# Substitutions in a minibinder for a MerR family regulator

The starting design is a 93-residue minibinder that rests its second and fifth helices against a bacterial MerR family transcriptional regulator.

Target: MRGEHSIPAEIIDDSFELSLLELCRCCAVRAEVVIGMVDEGVIEPRGRSEADWRFDGLMLRRVEIALKLQRDLRINLAGAALALDLMDELARLREKLHRLGDDAC

Starting design: DREEEARRKRELAEELRELLVTMVEDEEFRKVFIFNFIVIIKFFGEGEDFDLEELLEMSGDELIERLLRHMNAEILEVFIRVFARYRRRREQQ

Computed backbone of the complex, before any changes:
């Protein structure tokens, strides 16, 4: 239960970033699936090329959501990317209206 | 200001209609749009059910009009922004 003794600084710098291979393992998908998500804009990793790409936990979650959308709704990757963009913007709109409602009311 | 808000909604709806008219001619976009619209409306809609096959068989004009009935001004602005971004991305590829 106690948290744990400090992790060396190198590990901390790497502990929140995944390589392409590590992300594929986490999501149980092949590399071409993740590469397609980068091409469609579902995620935008740091790095100049596939070998250098680094993904954080937010990108891992977006990959999982995109896979779920494609499977559950039977839409292609471009559709999942569009749905994610719409969901992001609508969530921002809902949050903005919520804050304005607290002040305006 | 209900009249001003209604006018704003009509202007936004016309802008989105103009954007969609070109895009729904692309068969791939048409399928993507219909699925995404159903997903979003189920999250924010008033419980209206959509038959996917019925929507896929509608003419482009009929589809656009049917879907615009379910949007308010704020949602219209979101759709316009996101779809304009999506179109630019596809044109660059």
């Amino acid at each position: 239960m106690r948290g744990e003794h400090s992790i060396p600084a190198e590990i901390i710098d790497d502990s929140f970033e995944l390589s392409l291979l590590e992300l594929c393992r986490c999501c149980a998908v092949r590399a071409e699936v993740v590469i397609g998500m980068v091409d469609e804009g579902v995620i935008e990793p740091r790095g100049r090329s596939e070998a250098d790409w680094r993904f954080d936990g937010l990108m891992l979650r977006r990959v999982e959501i995109a896979l779920k959308l494609q499977r559950d709704l039977r839409i292609n990757l471009a559709g999942a990317a569009l749905a994610l963009d719409l969901m992001d913007e609508l969530a921002r709109l809902r949050e903005k209206l919520h804050r304005l409602g607290d002040d305006a009311c | 200001d209900r009249e001003e808000e209604a006018r704003r909604k009509r202007e936004l709806a016309e802008e989105l209609r103009e954007l969609l008219v070109t895009m729904v001619e692309d068969e791939e976009f048409r399928k993507v749009f219909i699925f995404n619209f159903i997903v979003i409306i189920k999250f924010f809609g008033e419980g209206e059910d959509f038959d996917l096959e019925e929507l896929l068989e509608m003419s482009g004009d009929e589809l656009i009009e049917r879907l615009l009935r379910h949007m308010n001004a704020e949602i219209l602005e979101v759709f316009i922004r996101v779809f304009a971004r999506y179109r630019r991305r596809r044109e660059q590829q």

Both helices cover a nonpolar stripe formed by target L82, L86 and L90. Alongside it, arginines on binder helix 5 pair with target E40, D85 and E89. Every structure and binding outcome here comes from computation, not measurement. Each design alters the running best binder and is compared with it.

## Design 1

Q: Binder E28, on helix 2, touches and hydrogen-bonds to target loop residue N76. Is E28→N affinity-enhancing, affinity-reducing or neutral?

A: Affinity-enhancing, by prediction, and N28 joins the running best. The hydrogen bond remains, so a shorter, uncharged partner may suit this loop.

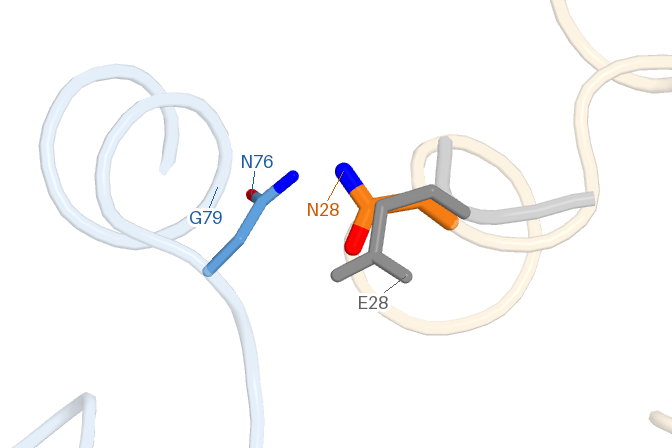
E28→N near target N76 and G79, with the old binder overlaid on the new pose (old side chain gray, new orange, target residues blue). These views use one predicted model apiece and draw its polar contacts as dashes; the discussion ignores those that don't recur across predictions.

## Design 2

Q: Binder V82, on helix 5, sits against target D85, L86 and E89. Is V82→M worth making?

A: Probably not; binding is predicted to fall sharply. No reliable bound arrangement emerges. The longer side chain may not fit.

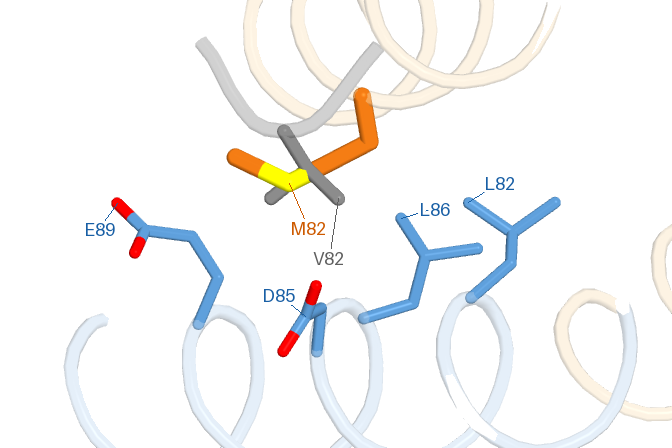
V82→M with target L82, D85, L86 and E89.

## Design 3

Q: Binder F83, on helix 5, covers target L82 and L86. Can I order F83→W without losing binding?

A: No, predicted binding drops. W83 keeps only target L82, though binder K31, F35 and F43 gain contacts. The larger ring may fit the leucines less well.

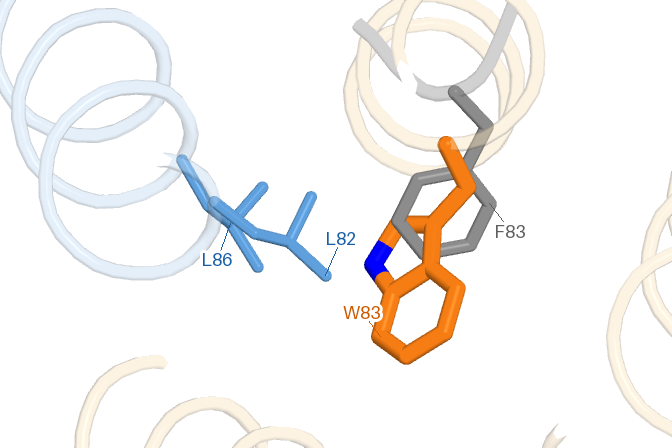
F83→W with target L82 and L86.

## Design 4

Q: Binder N28 hydrogen-bonds to target N76, and binder R85, on helix 5, pairs with target D85. What is the impact of N28→T/R85→G?

A: Strongly negative for predicted binding, with no dependable pose. Glycine removes a charge and may loosen the helix, but neither substitution is isolated.

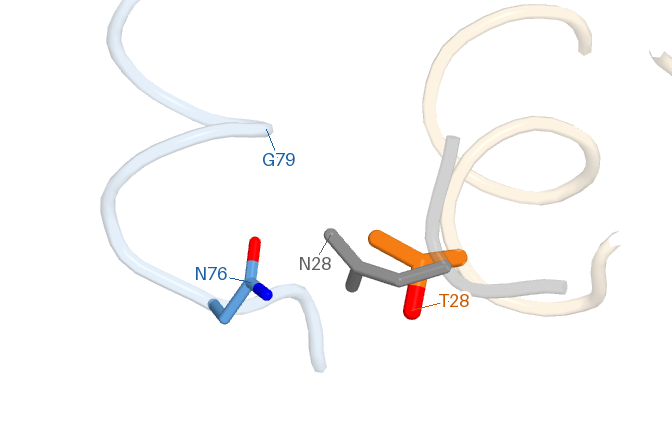
N28→T with target N76 and G79.

## Design 5

Q: On binder helix 5, R85 pairs with target D85 and Y86 lies against target A78 and L82. Is binding up, down or flat after R85→E/Y86→K?

A: Far down, by prediction, and the binder's placement becomes uncertain. Glutamate may repel target D85, and lysine may cover the nonpolar patch poorly.

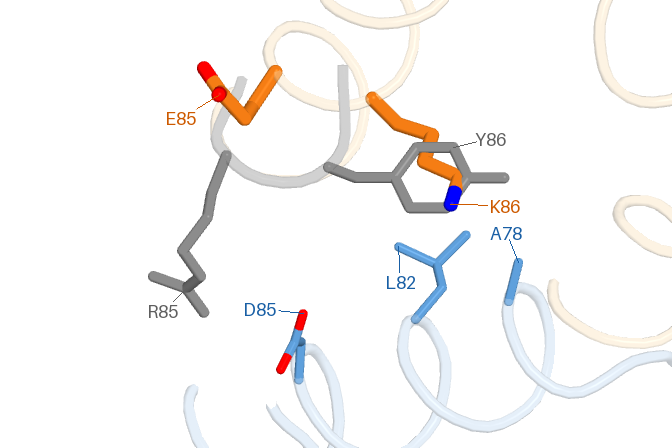
R85→E/Y86→K with target A78, L82 and D85.

## Design 6

Q: Binder F29, on helix 2, leans on target L82. How would you classify F29→Q?

A: As reducing predicted affinity. Q29 only grazes target N76, A78 and G79, although binder F79 gains target L90. Losing the ring against leucine is the likely cost.

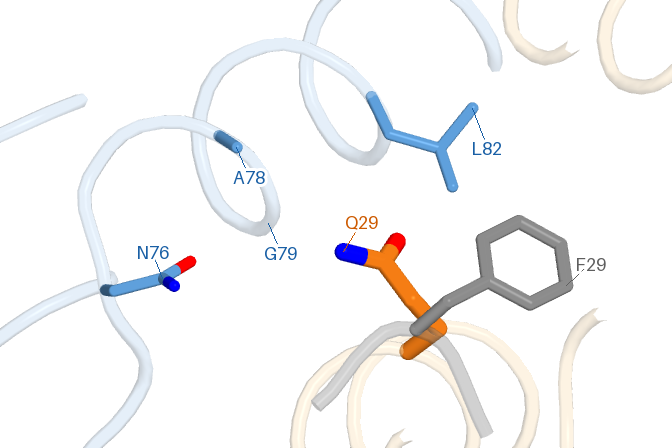
F29→Q with target N76, A78, G79 and L82.

## Design 7

Q: Binder N28 hydrogen-bonds to target N76. Is N28→R worthwhile?

A: Probably not; binding is predicted to fall. R28 finds no lasting partner, perhaps because it is too long to reproduce the bond.

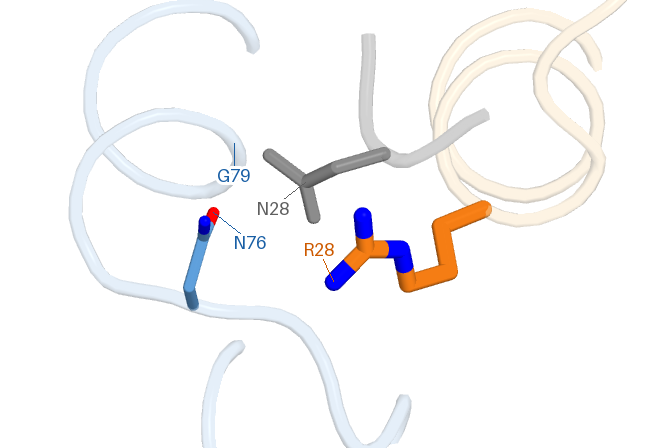
N28→R with target N76 and G79.

## Design 8

Q: Binder E74, on helix 5, touches target L93. Can I order E74→I without worry?

A: No, binding is expected to drop. I74 still meets target L93. Binder K31 gains a hydrogen bond to the target L73 backbone, while binder V82 loses target E89. These shifts do not clearly explain the drop.

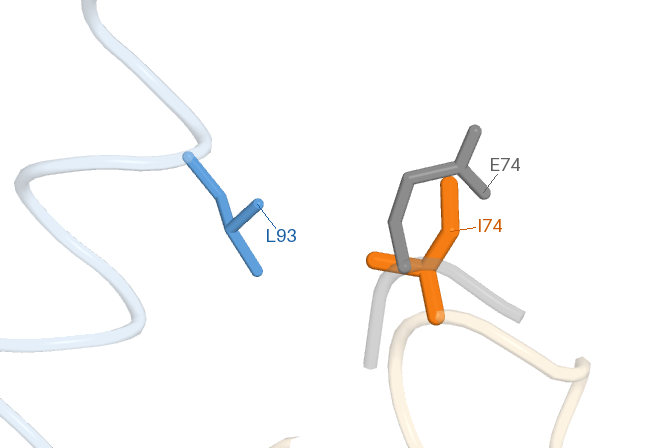
E74→I with target L93.

## Design 9

Q: Binder N28 offers target N76 a hydrogen bond. How does N28→Y affect binding?

A: Very negatively, the prediction says. No convincing complex forms, possibly because a bulky ring crowds the target loop.

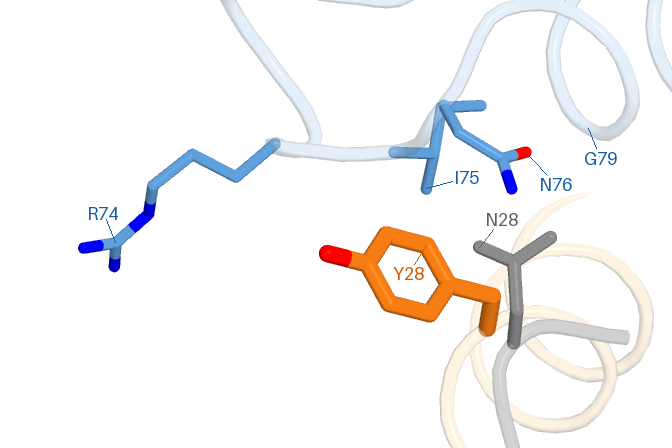
N28→Y with target R74, I75, N76 and G79.

## Design 10

Q: Binder V21, on helix 1, has no consistent target contact, while binder Y86 meets target A78 and L82. Up, down or flat after V21→L/Y86→F?

A: Far up in predicted binding, and both enter the running best. L21 stays off the target, and F86 keeps the same partners. Binder F29 gains target G79, binder F35 gains target L69, and binder K31 hydrogen-bonds to the target R74 backbone, while binder V32 loses target I75. Dropping the hydroxyl may suit the nonpolar patch, and leucine may adjust the binder's core, but the credit cannot be divided.

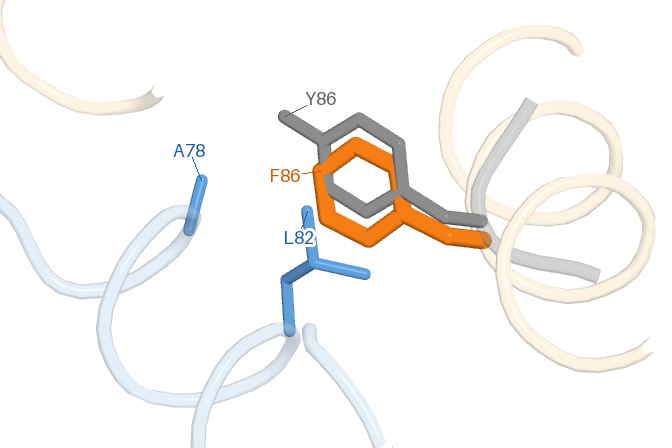
Y86→F with target A78 and L82.

## Design 11

Q: Binder M23, on helix 1, just brushes target L82. Does M23→D enhance affinity, reduce it or neither?

A: It greatly reduces predicted affinity. D23 makes no lasting contact. Binder F29 loses target G79 and binder R89 loses target G41 and E44, though binder V32 regains target I75. A charge here may disturb the packing behind the interface.

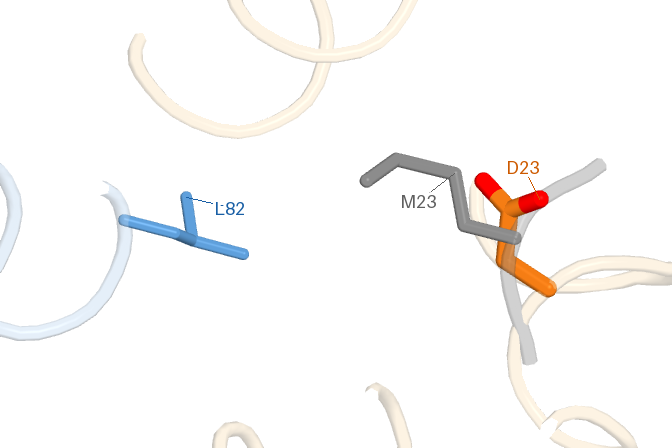
M23→D with target L82.

## Design 12

Q: Binder R89, on helix 5, touches target E40 and G41 and forms a salt bridge with target E44. Is R89→A worth it?

A: Probably not; a steep fall in binding is predicted, with no trustworthy pose. Alanine presumably lacks the reach and charge for this acidic patch.

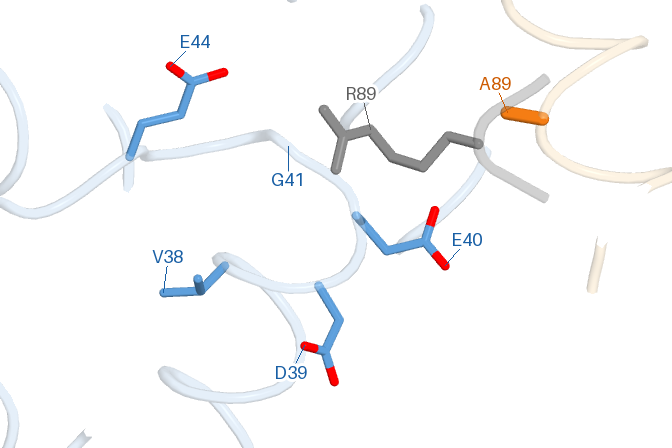
R89→A with target V38, D39, E40, G41 and E44.

## Design 13

Q: Binder I75, on helix 5, rests on target L90. Is I75→T safe to order?

A: No, modelled binding drops heavily, and the binder finds no clear position. A smaller, polar side chain may weaken the hydrophobic packing.

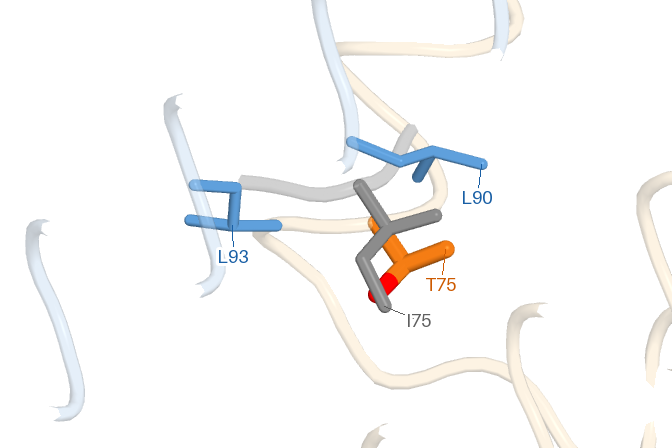
I75→T with target L90 and L93.

## Design 14

Q: Binder N28 touches target N76 and hydrogen-bonds to its backbone. Binder F43, on helix 2, covers target L90, A91 and R94. What impact does N28→M/F43→E have?

A: A strongly negative one on predicted binding. M28 meets target I75 and G79, and E43 forms a salt bridge with target R94, but binder F29, K31 and F35 lose contacts. The missing hydrogen bond, the missing ring or both may be responsible.

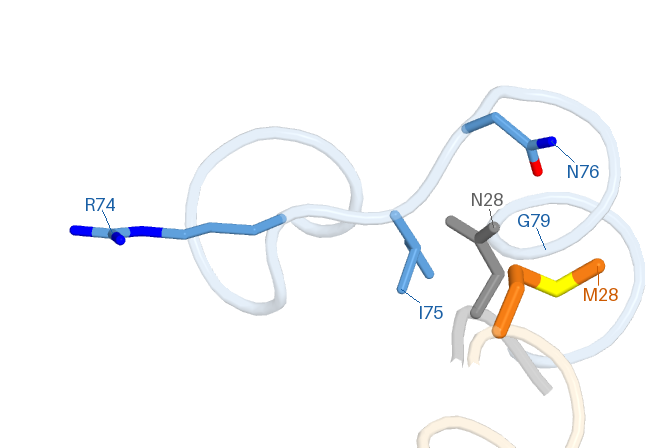
N28→M with target R74, I75, N76 and G79.

## Design 15

Q: Binder N36, on helix 2, sits against target L86. Up, down or flat after N36→A?

A: Up, in predicted binding, and A36 joins the running best. It only skims target L86, so the gain may come from removing a polar group from nonpolar surroundings, or from alanine's preference for helices.

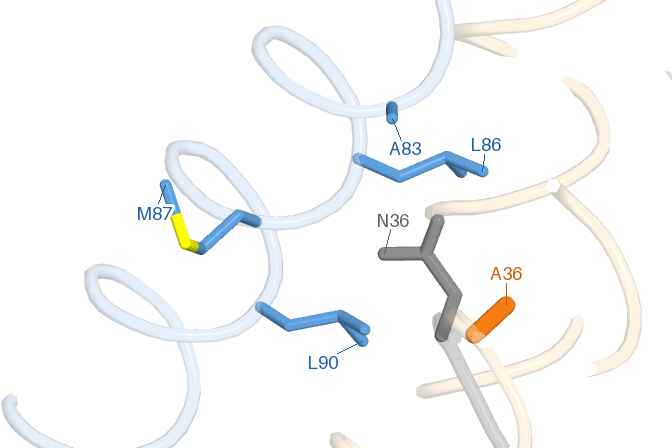
N36→A with target A83, L86, M87 and L90.

## Design 16

Q: Binder N28 touches target I75 and N76, hydrogen-bonding to the latter's backbone, and binder F83 covers target L82 and L86. How would you classify N28→T/F83→M?

A: Strongly affinity-reducing, by prediction, with the pose unresolved. Threonine may miss the hydrogen bond and methionine may replace the ring poorly; their effects cannot be separated.

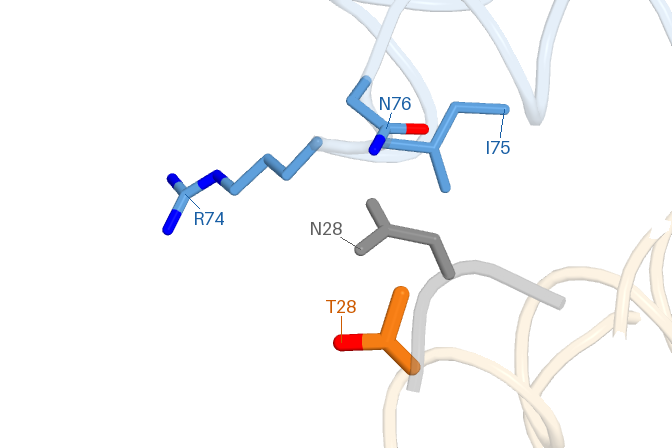
N28→T with target R74, I75 and N76.

## Design 17

Q: Binder V82 nestles among target D85, L86 and E89. Is V82→K worth trying?

A: Probably not; predicted binding falls a long way. K82 touches target D85 and L86, forming a salt bridge with the aspartate. Binder V32 and E74 gain contacts, but binder F29 and V78 lose some, and binder R85 loses its salt bridge to target E89. As with methionine, length may be the problem.

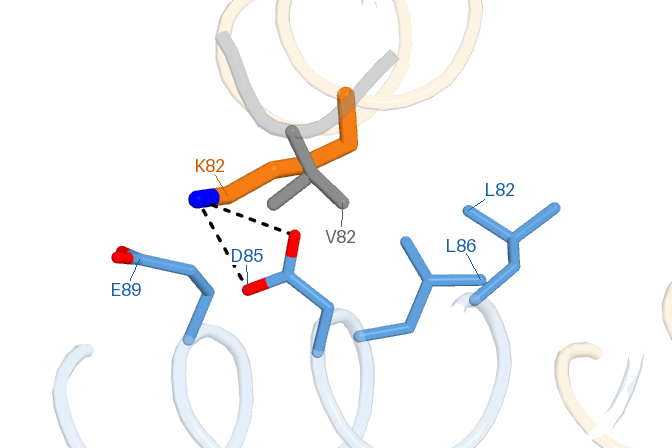
V82→K with target L82, D85, L86 and E89.

## What the target wants

The best design overall is design 15, carrying V21→L/E28→N/N36→A/Y86→F. It is predicted to bind far better than the start, with a confidently modelled interface.

Final design: DREEEARRKRELAEELRELLLTMVEDENFRKVFIFAFIVIIKFFGEGEDFDLEELLEMSGDELIERLLRHMNAEILEVFIRVFARFRRRREQQ

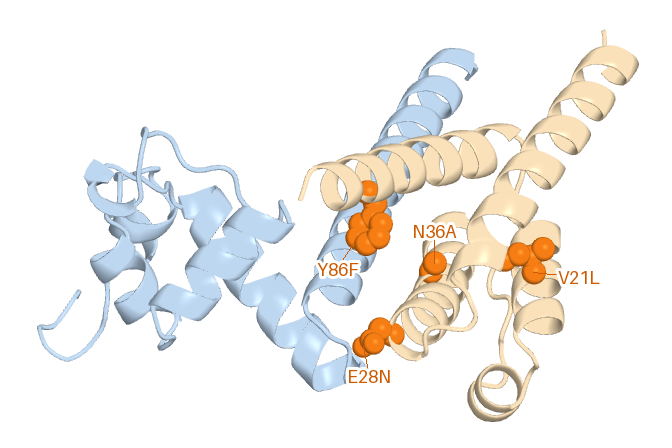
The final complex, with the target pale blue, the binder pale orange and the side chains changed from the start as orange spheres.

The predictions favor nonpolar cover for the target's leucine stripe. Binder F29, V32, F35, F43, F44, V78, F79, V82, F83 and F86 supply much of it. Fit appears to matter too: the preferred binder residues are a compact valine at 82, phenylalanine over tryptophan at 83, isoleucine at 75 and alanine at 36. Binder L21 and F86 are favored as a pair.

At the edges, the predictions favor a short, neutral asparagine at binder 28 for the target N76 loop, and keeping binder E74. Binder R81 and R85 pair with target E89, and binder R89 reaches the acidic patch around target E40.

They disfavor long or bulky side chains at binder 28 and 82, polar replacements at binder 23, 29 and 75, and trimming binder R89 to alanine. They also argue against giving up snug nonpolar packing for a new salt bridge.